# Side-chain recognition between a minibinder and NrdR

The starting design was a 92-residue minibinder that laid two helices against the transcriptional repressor NrdR from the Microgenomates group. All structures here were computed rather than measured, so every effect on binding is a prediction.

Target sequence: MECPYCHKALTEVTNSRPSRGNVQIWRRRKCLNCGEIFTTHEIIDLSQLVVIKKSGKTEMFSHIKLYSGIYGATIGARLPNREKTAEKFTRDVERQILFLKKKRISSQEIADIVLGKLRKDHTGTFLRFLAYCKDITNESQMKRELNKYALN

Starting design: SDELEDHFEDIRFFLRAVRIVLFFEFKVQKPSKKVQQERFNRVIKRAGEFLKKIYNRLKDMGKFDPKDIKDGLDEIFKNFVKDLKKQFDEFN

Predicted structure:
Amino acid sequence: MECPYCHKALTEVTNSRPSRGNVQIWRRRKCLNCGEIFTTHEIIDLSQLVVIKKSGKTEMFSHIKLYSGIYGATIGARLPNREKTAEKFTRDVERQILFLKKKRISSQEIADIVLGKLRKDHTGTFLRFLAYCKDITNESQMKRELNKYALN
Amino acid sequence: SDELEDHFEDIRFFLRAVRIVLFFEFKVQKPSKKVQQERFNRVIKRAGEFLKKIYNRLKDMGKFDPKDIKDGLDEIFKNFVKDLKKQFDEFN
């Protein structure tokens, strides 16, 4: 791996450990050219997964788009560490998507996975994510969408 | 770029959803004016924190001019706060 400080490809791994429930590998790296120490995370790459939008257009899966939607939805939540919680939640969703063993997935399928996980423990975050996913622009539309997800 | 503007549009939709849910909660839960003000202030603060994280993530992608990212996100935040204040004034 190229050193981020001197740009020489003379780096080595000095320590490795599992992170995020064993779905990532944290590594400490040292540059043999300049001596700088830095860390990296190895994650499962979902960037080859094709996402089918509501319009029928396709795009490649983006961790940052999924995380941004989830983290933003936590704005009203009373969580001790919203960033860590959102990151862990995002990785849990990605793990579930990976487990489906699909090459193509709809944006609605992804949204349903997120909403299903949020509904039980994170009501405020669920509401915000639902409003985002359904392009809810008024209270009447919000009530109609909530009725579809009736908490039986 | 078109890719950067796509990111901005997703963020605008998301912040609109945040605003809608806040006032939906006010209508259903009917919190005191003091609690409404506290939640209103918290949403603004956390939206700012959210946009700071998005700035860093977009910058770290290495695809966009940091000035274009900052200018776009600053405008998004300004408009969000303006819309939130307008709706709060109308709600009261």
């Amino acid at each position: 791996m190229e050193c981020p400080y001197c740009h020489k490809a003379l780096t080595e791994v000095t320590n490795s450990r599992p992170s995020r429930g064993n779905v990532q590998i944290w590594r400490r790296r040292k540059c043999l050219n300049c001596g700088e120490i830095f860390t990296t995370h190895e994650i499962i790459d979902l960037s080859q997964l094709v996402v089918i939008k509501k319009s029928g257009k396709t795009e490649m899966f983006s961790h940052i788009k999924l995380y941004s939607g989830i983290y933003g939805a936590t704005i009203g939540a009373r969580l001790p560490n919203r960033e860590k919680t959102a990151e862990k939640f995002t990785r849990d969703v990605e793990r579930q998507i990976l487990f489906l063993k699909k090459k193509r997935i709809s944006s609605q399928e992804i949204a349903d996975i997120v909403l299903g996980k949020l509904r039980k423990d994170h009501t405020g975050t669920f509401l915000r994510f639902l409003a985002y996913c359904k392009d809810i622009t008024n209270e009447s539309q919000m009530k109609r969408e909530l009725n579809k997800y009736a908490l039986n | 770029s078109d890719e950067l503007e796509d990111h901005f549009e997703d963020i605008r939709f998301f912040l609109r959803a945040v605003r809608i849910v806040l006032f939906f909660e006010f209508k259903v839960q009917k919190p005191s004016k003091k609690v409404q003000q506290e939640r209103f202030n918290r949403v603004i603060k956390r939206a700012g924190e959210f946009l700071k994280k998005i700035y860093n993530r977009l910058k770290d992608m290495g695809k966009f001019d940091p000035k274009d990212i900052k200018d776009g996100l600053d405008e998004i935040f300004k408009n969000f706060v303006k819309d939130l204040k307008k709706q709060f004034d109308e709600f009261n």

The binder's first helix presented a largely hydrophobic face to the target, notably to G72, A73 and the stretch from L127 to L146. Its second helix lay along target I64 to I75 and reached the charged target residues R78, R82 and E83. All mutations below were made in the binder, and each design was compared with the working design, the best one up to that point.

## 1. R46D

Binder R46, in the second helix, hydrogen-bonded to the backbone of target I75 and A77 and rested against I75 and the like-charged R82. With aspartate in its place, predicted affinity increased greatly, and this became the working design.

D46 still touched target I75, hydrogen-bonded to the G76 backbone and formed a salt bridge with R82. Turning repulsion into attraction probably explains the gain, although contacts also shifted elsewhere, including the loss of a salt bridge between binder D10 and target K65.

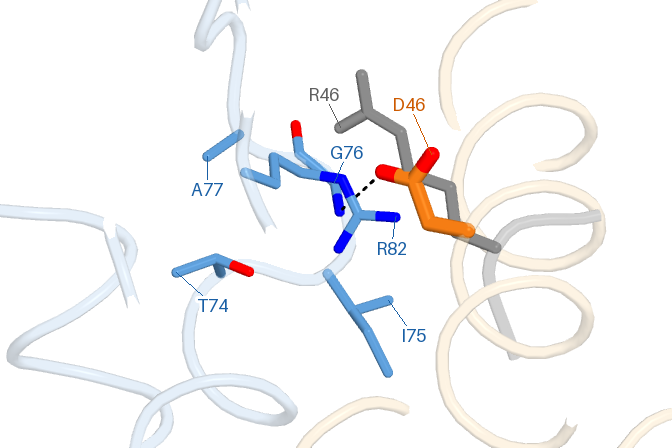
R46D beside target I75, G76, A77 and R82, with the old side chain in gray, the new one in orange and target residues in blue. The close-ups each come from a single predicted structure, whose polar contacts are dashed; the text follows the consensus of the predictions, so the two can differ.

## 2. F13K/I20F

In the first helix, F13 lay against target Y132, and I20 against target T137. The double mutation was predicted to stabilize the complex and was carried forward.

K13 stayed on target Y132, adding a hydrogen bond to its backbone and a salt bridge with D135. The larger F20 spread across target I136, T137, N138 and M142. Either the polar contacts or the broader packing could have helped, since the two arrived together.

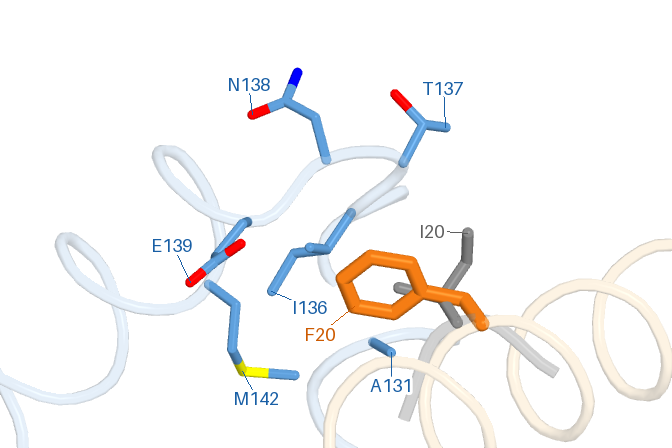
I20F with target I136, T137, N138 and M142.

## 3. R42H/R57E

Binder R42 touched target G76, close to the positive R78. Binder R57 met target I64 and Y67, hydrogen-bonded to H63 and paired with E87. Predicted affinity hardly moved when both were replaced, and neither mutation was kept.

H42 retained target G76 without the charge conflict, whereas E57 retained only I64. Binder K53 also lost its salt bridge with target E83. These effects may have cancelled, or each may have been small.

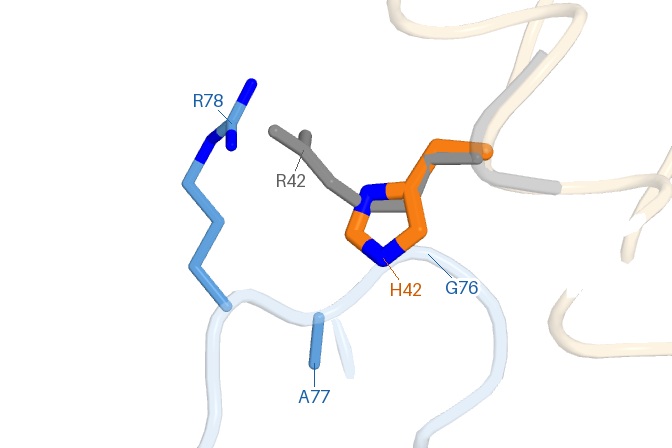
R42H near target G76, A77 and R78.

## 4. F50Y

The ring of binder F50, in the second helix, covered target S68, Y71, G72 and I75. Tyrosine was predicted to be tolerated, without an advantage, so the working design stood.

Y50 preserved that packing and hydrogen-bonded to the backbone of target S68. A hydroxyl gives up bonds to water on entering an interface, which may have offset the new bond.

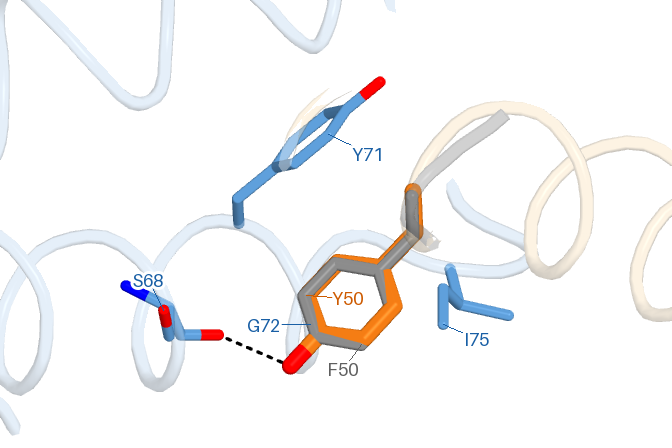
F50Y against target S68, Y71, G72 and I75.

## 5. D10A/V21R

On the first helix, D10 only grazed target K65 and Y132, while V21 nestled against target L127 and R128. Together, the mutations were expected to reduce affinity sharply, and they were discarded.

The binder could not be placed reliably on the target, so there were no new contacts to interpret. A long, positive arginine might crowd the valine's site and repel target R128, but a contribution from D10A cannot be excluded.

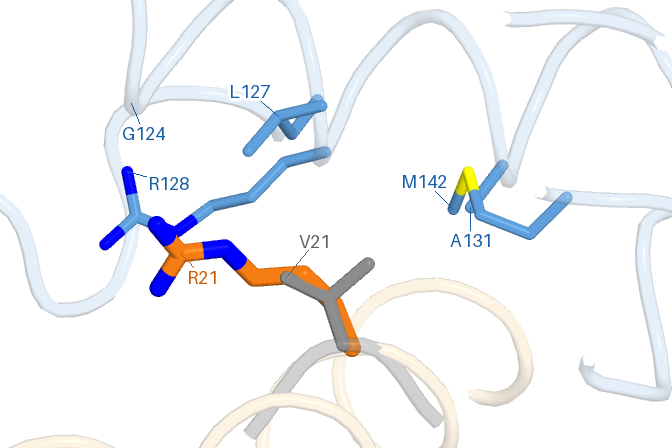
V21R with target G124, L127, R128, A131 and M142.

## 6. F14W

Binder F14, in the first helix, sat against target G69, G72, A73 and Y132. Enlarging it to tryptophan left predicted affinity about the same, and phenylalanine stayed.

W14 held the same partners and also reached target F129, while binder F20 picked up target E139. The site apparently had room for a larger ring, but extra contact brought no evident reward.

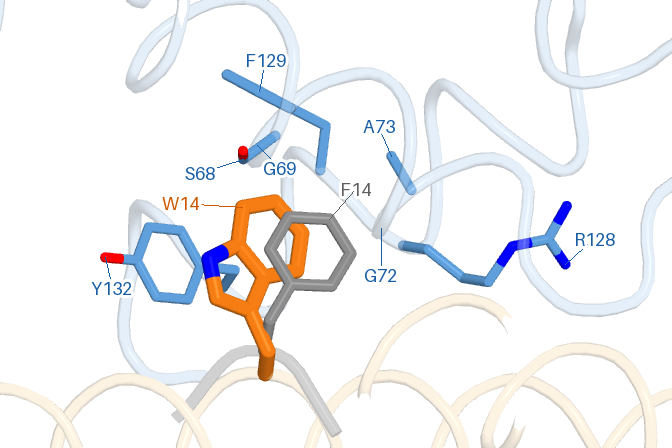
F14W among target G69, G72, A73, F129 and Y132.

## 7. G48A

Binder G48, in the second helix, made no lasting contact with the target. Alanine was predicted to be neutral and was not adopted.

A48 likewise stayed clear of the interface, although binder I54 gained contact with target Y67. Alanine generally favors a helix more than glycine does, but any such benefit did not show here.

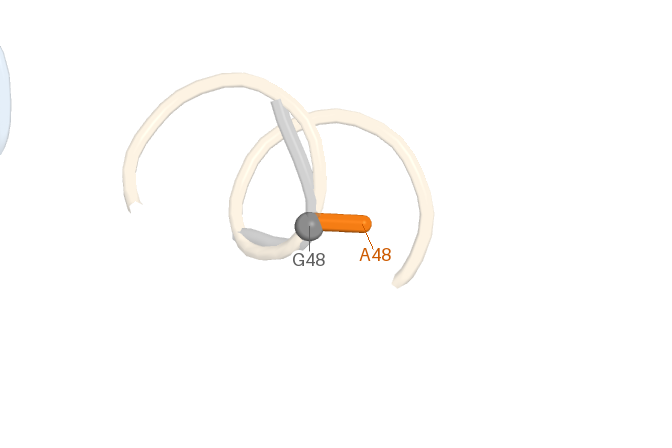
G48A, with no target residue near enough to be drawn.

## 8. A47M/F50Q

Binder A47 only brushed target I75, one helical turn from F50 and its patch of target S68, Y71, G72 and I75. This pair was predicted to destabilize the complex and was dropped.

M47 pressed against target I75, but Q50 lost S68 and G72. Some first-helix contacts also disappeared, including the salt bridge from K13 to target D135. A flexible, polar amide is plausibly a poor substitute for a flat hydrophobic ring, though the added bulk of M47 may also have mattered.

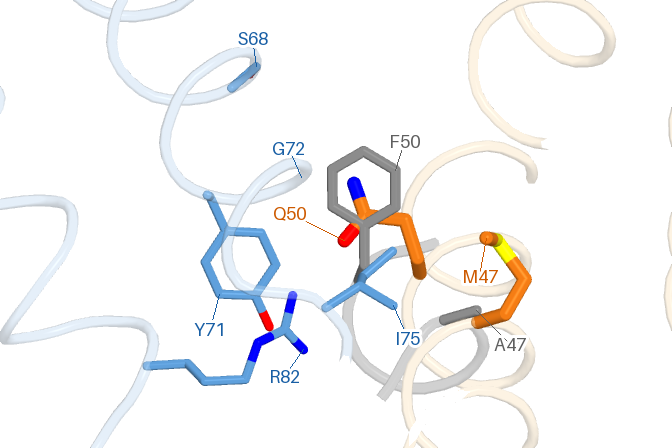
A47M/F50Q beside target S68, Y71, G72 and I75.

## 9. D10P/F50L

Binder D10 lay at the fringe of target K65 and Y132, and binder F50 spanned the target surface from S68 to I75. Predicted affinity decreased with these mutations, so the working design was retained.

L50 kept target Y71, G72 and I75 but fell short of S68, and P10 made only glancing contact with Y132. Hydrophobicity alone may be insufficient at position 50. Proline can also disrupt a helix, however, so the cause remained ambiguous.

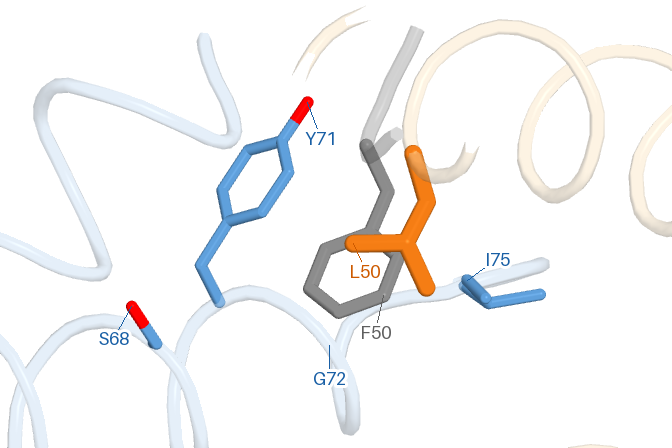
F50L with target S68, Y71, G72 and I75.

## 10. K13T/F50Q

Binder K13 engaged target Y132 and D135, while binder F50 covered target S68, Y71, G72 and I75. The combination was predicted to be damaging and was set aside.

T13 touched only target D135, which now formed a salt bridge with binder R16. Q50 again lost target S68 and G72. Designs 8, 9 and 10 all lacked the ring at position 50, which suggests that it mattered, although each carried a second mutation.

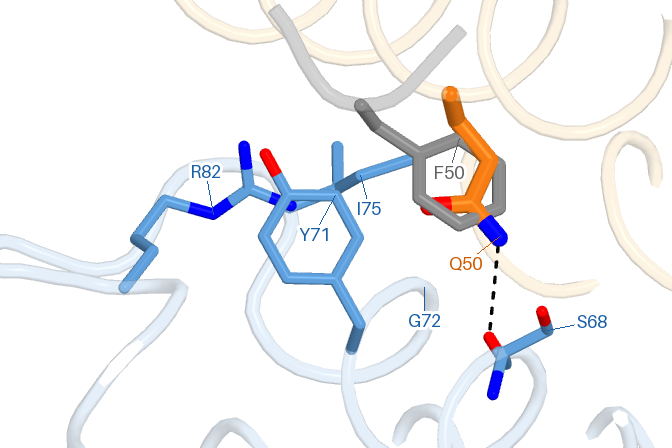
F50Q near target S68, Y71, G72, I75 and R82.

## 11. L58M

Binder L58, in the second helix, had no consistent partner on the target. Methionine was expected neither to enhance nor to reduce affinity, and leucine was kept.

M58 found no consistent partner either, as might be expected of a conservative exchange at the edge of an interface.

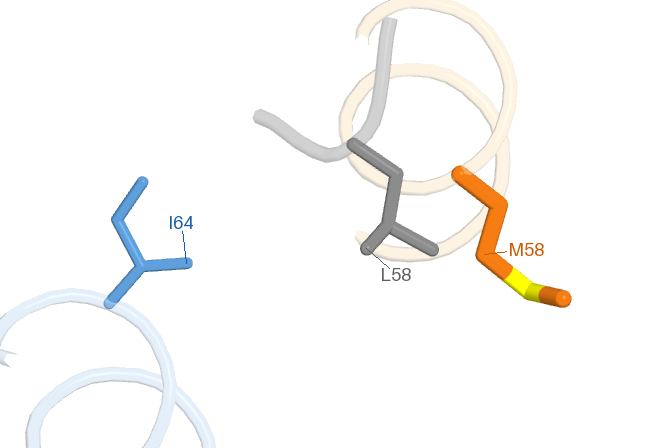
L58M near target I64.

## 12. K13L

Binder K13 leaned on target Y132, hydrogen-bonded to its backbone and paired with D135. Leucine was predicted to be tolerated but offered no gain, so lysine remained.

L13 kept only the packing against target Y132, while binder R16 took over the salt bridge with D135. Lysine's polar contacts thus seemed dispensable. The gain in design 2 may have owed more to F20, or to the removal of F13.

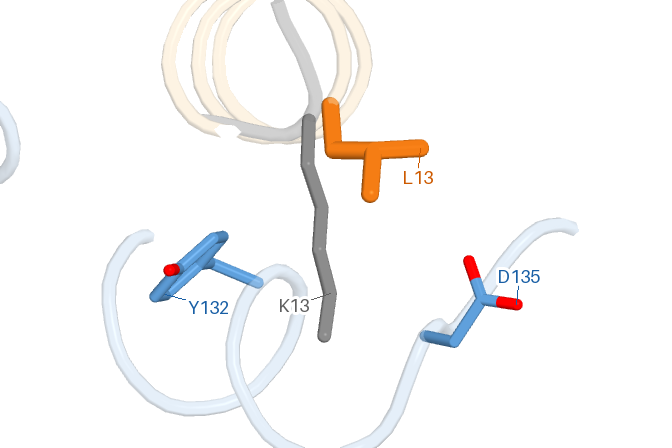
K13L beside target Y132 and D135.

## 13. R57E

Binder R57, now mutated alone, had polar links to target H63 and E87 and lay along I64 and Y67. Reversing its charge made little difference to predicted affinity, and the mutation was not carried forward.

E57 lost both polar links but still touched target I64 and Y67. Those links probably contributed little overall, as is common where water competes for charged groups.

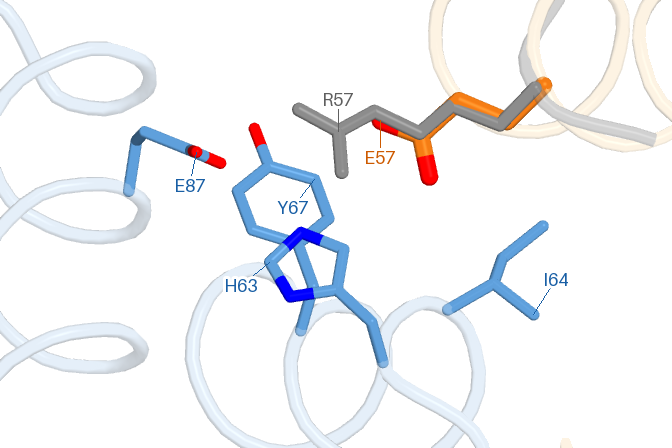
R57E with target H63, I64, Y67 and E87.

## 14. F14M

Binder F14 occupied the surface formed by target G69, G72, A73 and Y132. Methionine was expected to enhance affinity, and this variant became the working design.

M14 touched the same residues, so its contacts alone do not explain the gain. Its flexible chain may have fitted the target's small glycines and alanine better than a rigid phenylalanine or tryptophan ring. Elsewhere, binder D6 paired with target K65 while approaching the like-charged E59, binder I54 met target Y67, and binder K13 lost its salt bridge with target D135.

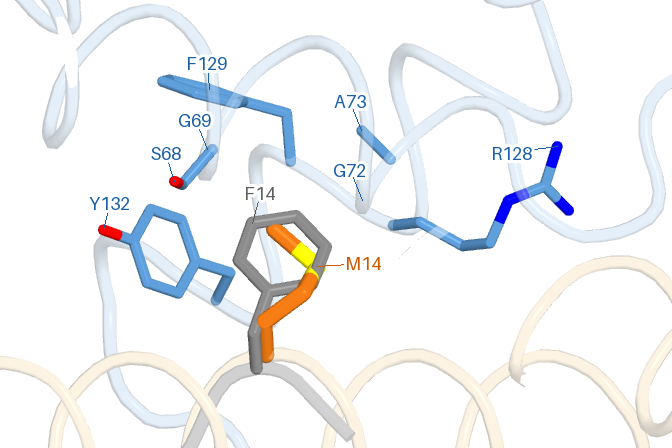
F14M among target G69, G72, A73 and Y132.

## 15. K13I

Binder K13 now rested on target Y132 and D135 and still hydrogen-bonded to the Y132 backbone. Predicted affinity was essentially unchanged with isoleucine, and the working design stood.

I13 touched only target Y132. As with leucine, nonpolar contact with that tyrosine appeared to suffice.

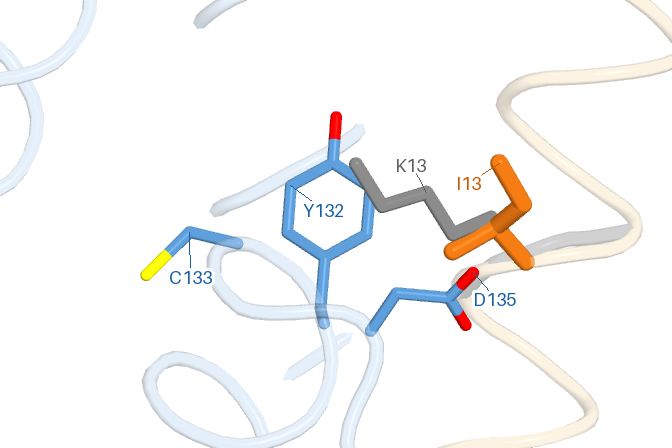
K13I beside target Y132, C133 and D135.

## What NrdR wants from a binder

Design 14 was the best overall. It carried F13K/F14M/I20F/R46D, had a confidently modeled interface and far exceeded the starting design in predicted affinity.

Final design: SDELEDHFEDIRKMLRAVRFVLFFEFKVQKPSKKVQQERFNRVIKDAGEFLKKIYNRLKDMGKFDPKDIKDGLDEIFKNFVKDLKKQFDEFN

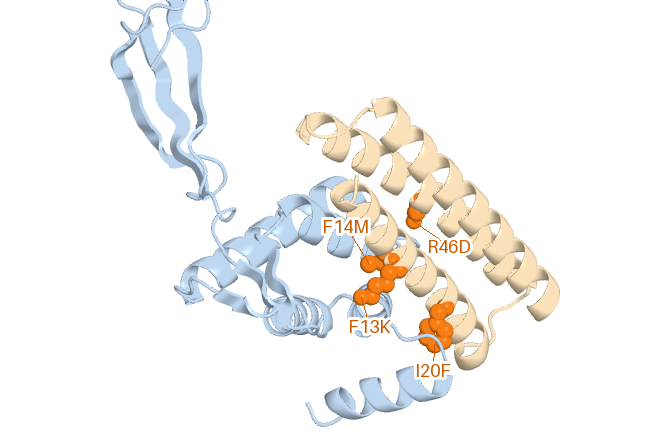
The whole final complex, with the target in pale blue, the binder in pale orange and the side chains that differ from the start as orange spheres.

On the binder's second helix, the predictions favored an acidic residue at position 46, facing target R82, and an aromatic ring at position 50, over target S68 to I75. On the first helix, they favored flexible methionine at position 14. Less directly, through paired mutations, they supported phenylalanine at position 20, against the target's I136 to N138 loop, and a compact hydrophobic residue at position 21, beside target L127 and R128.

Binder position 13 accepted lysine, leucine or isoleucine, and positions 42, 48, 57 and 58 tolerated the replacements tried. The predictions argued most clearly against arginine at position 46. With less certainty about the individual causes, they also disfavored arginine at position 21, proline at position 10 and loss of the ring at position 50.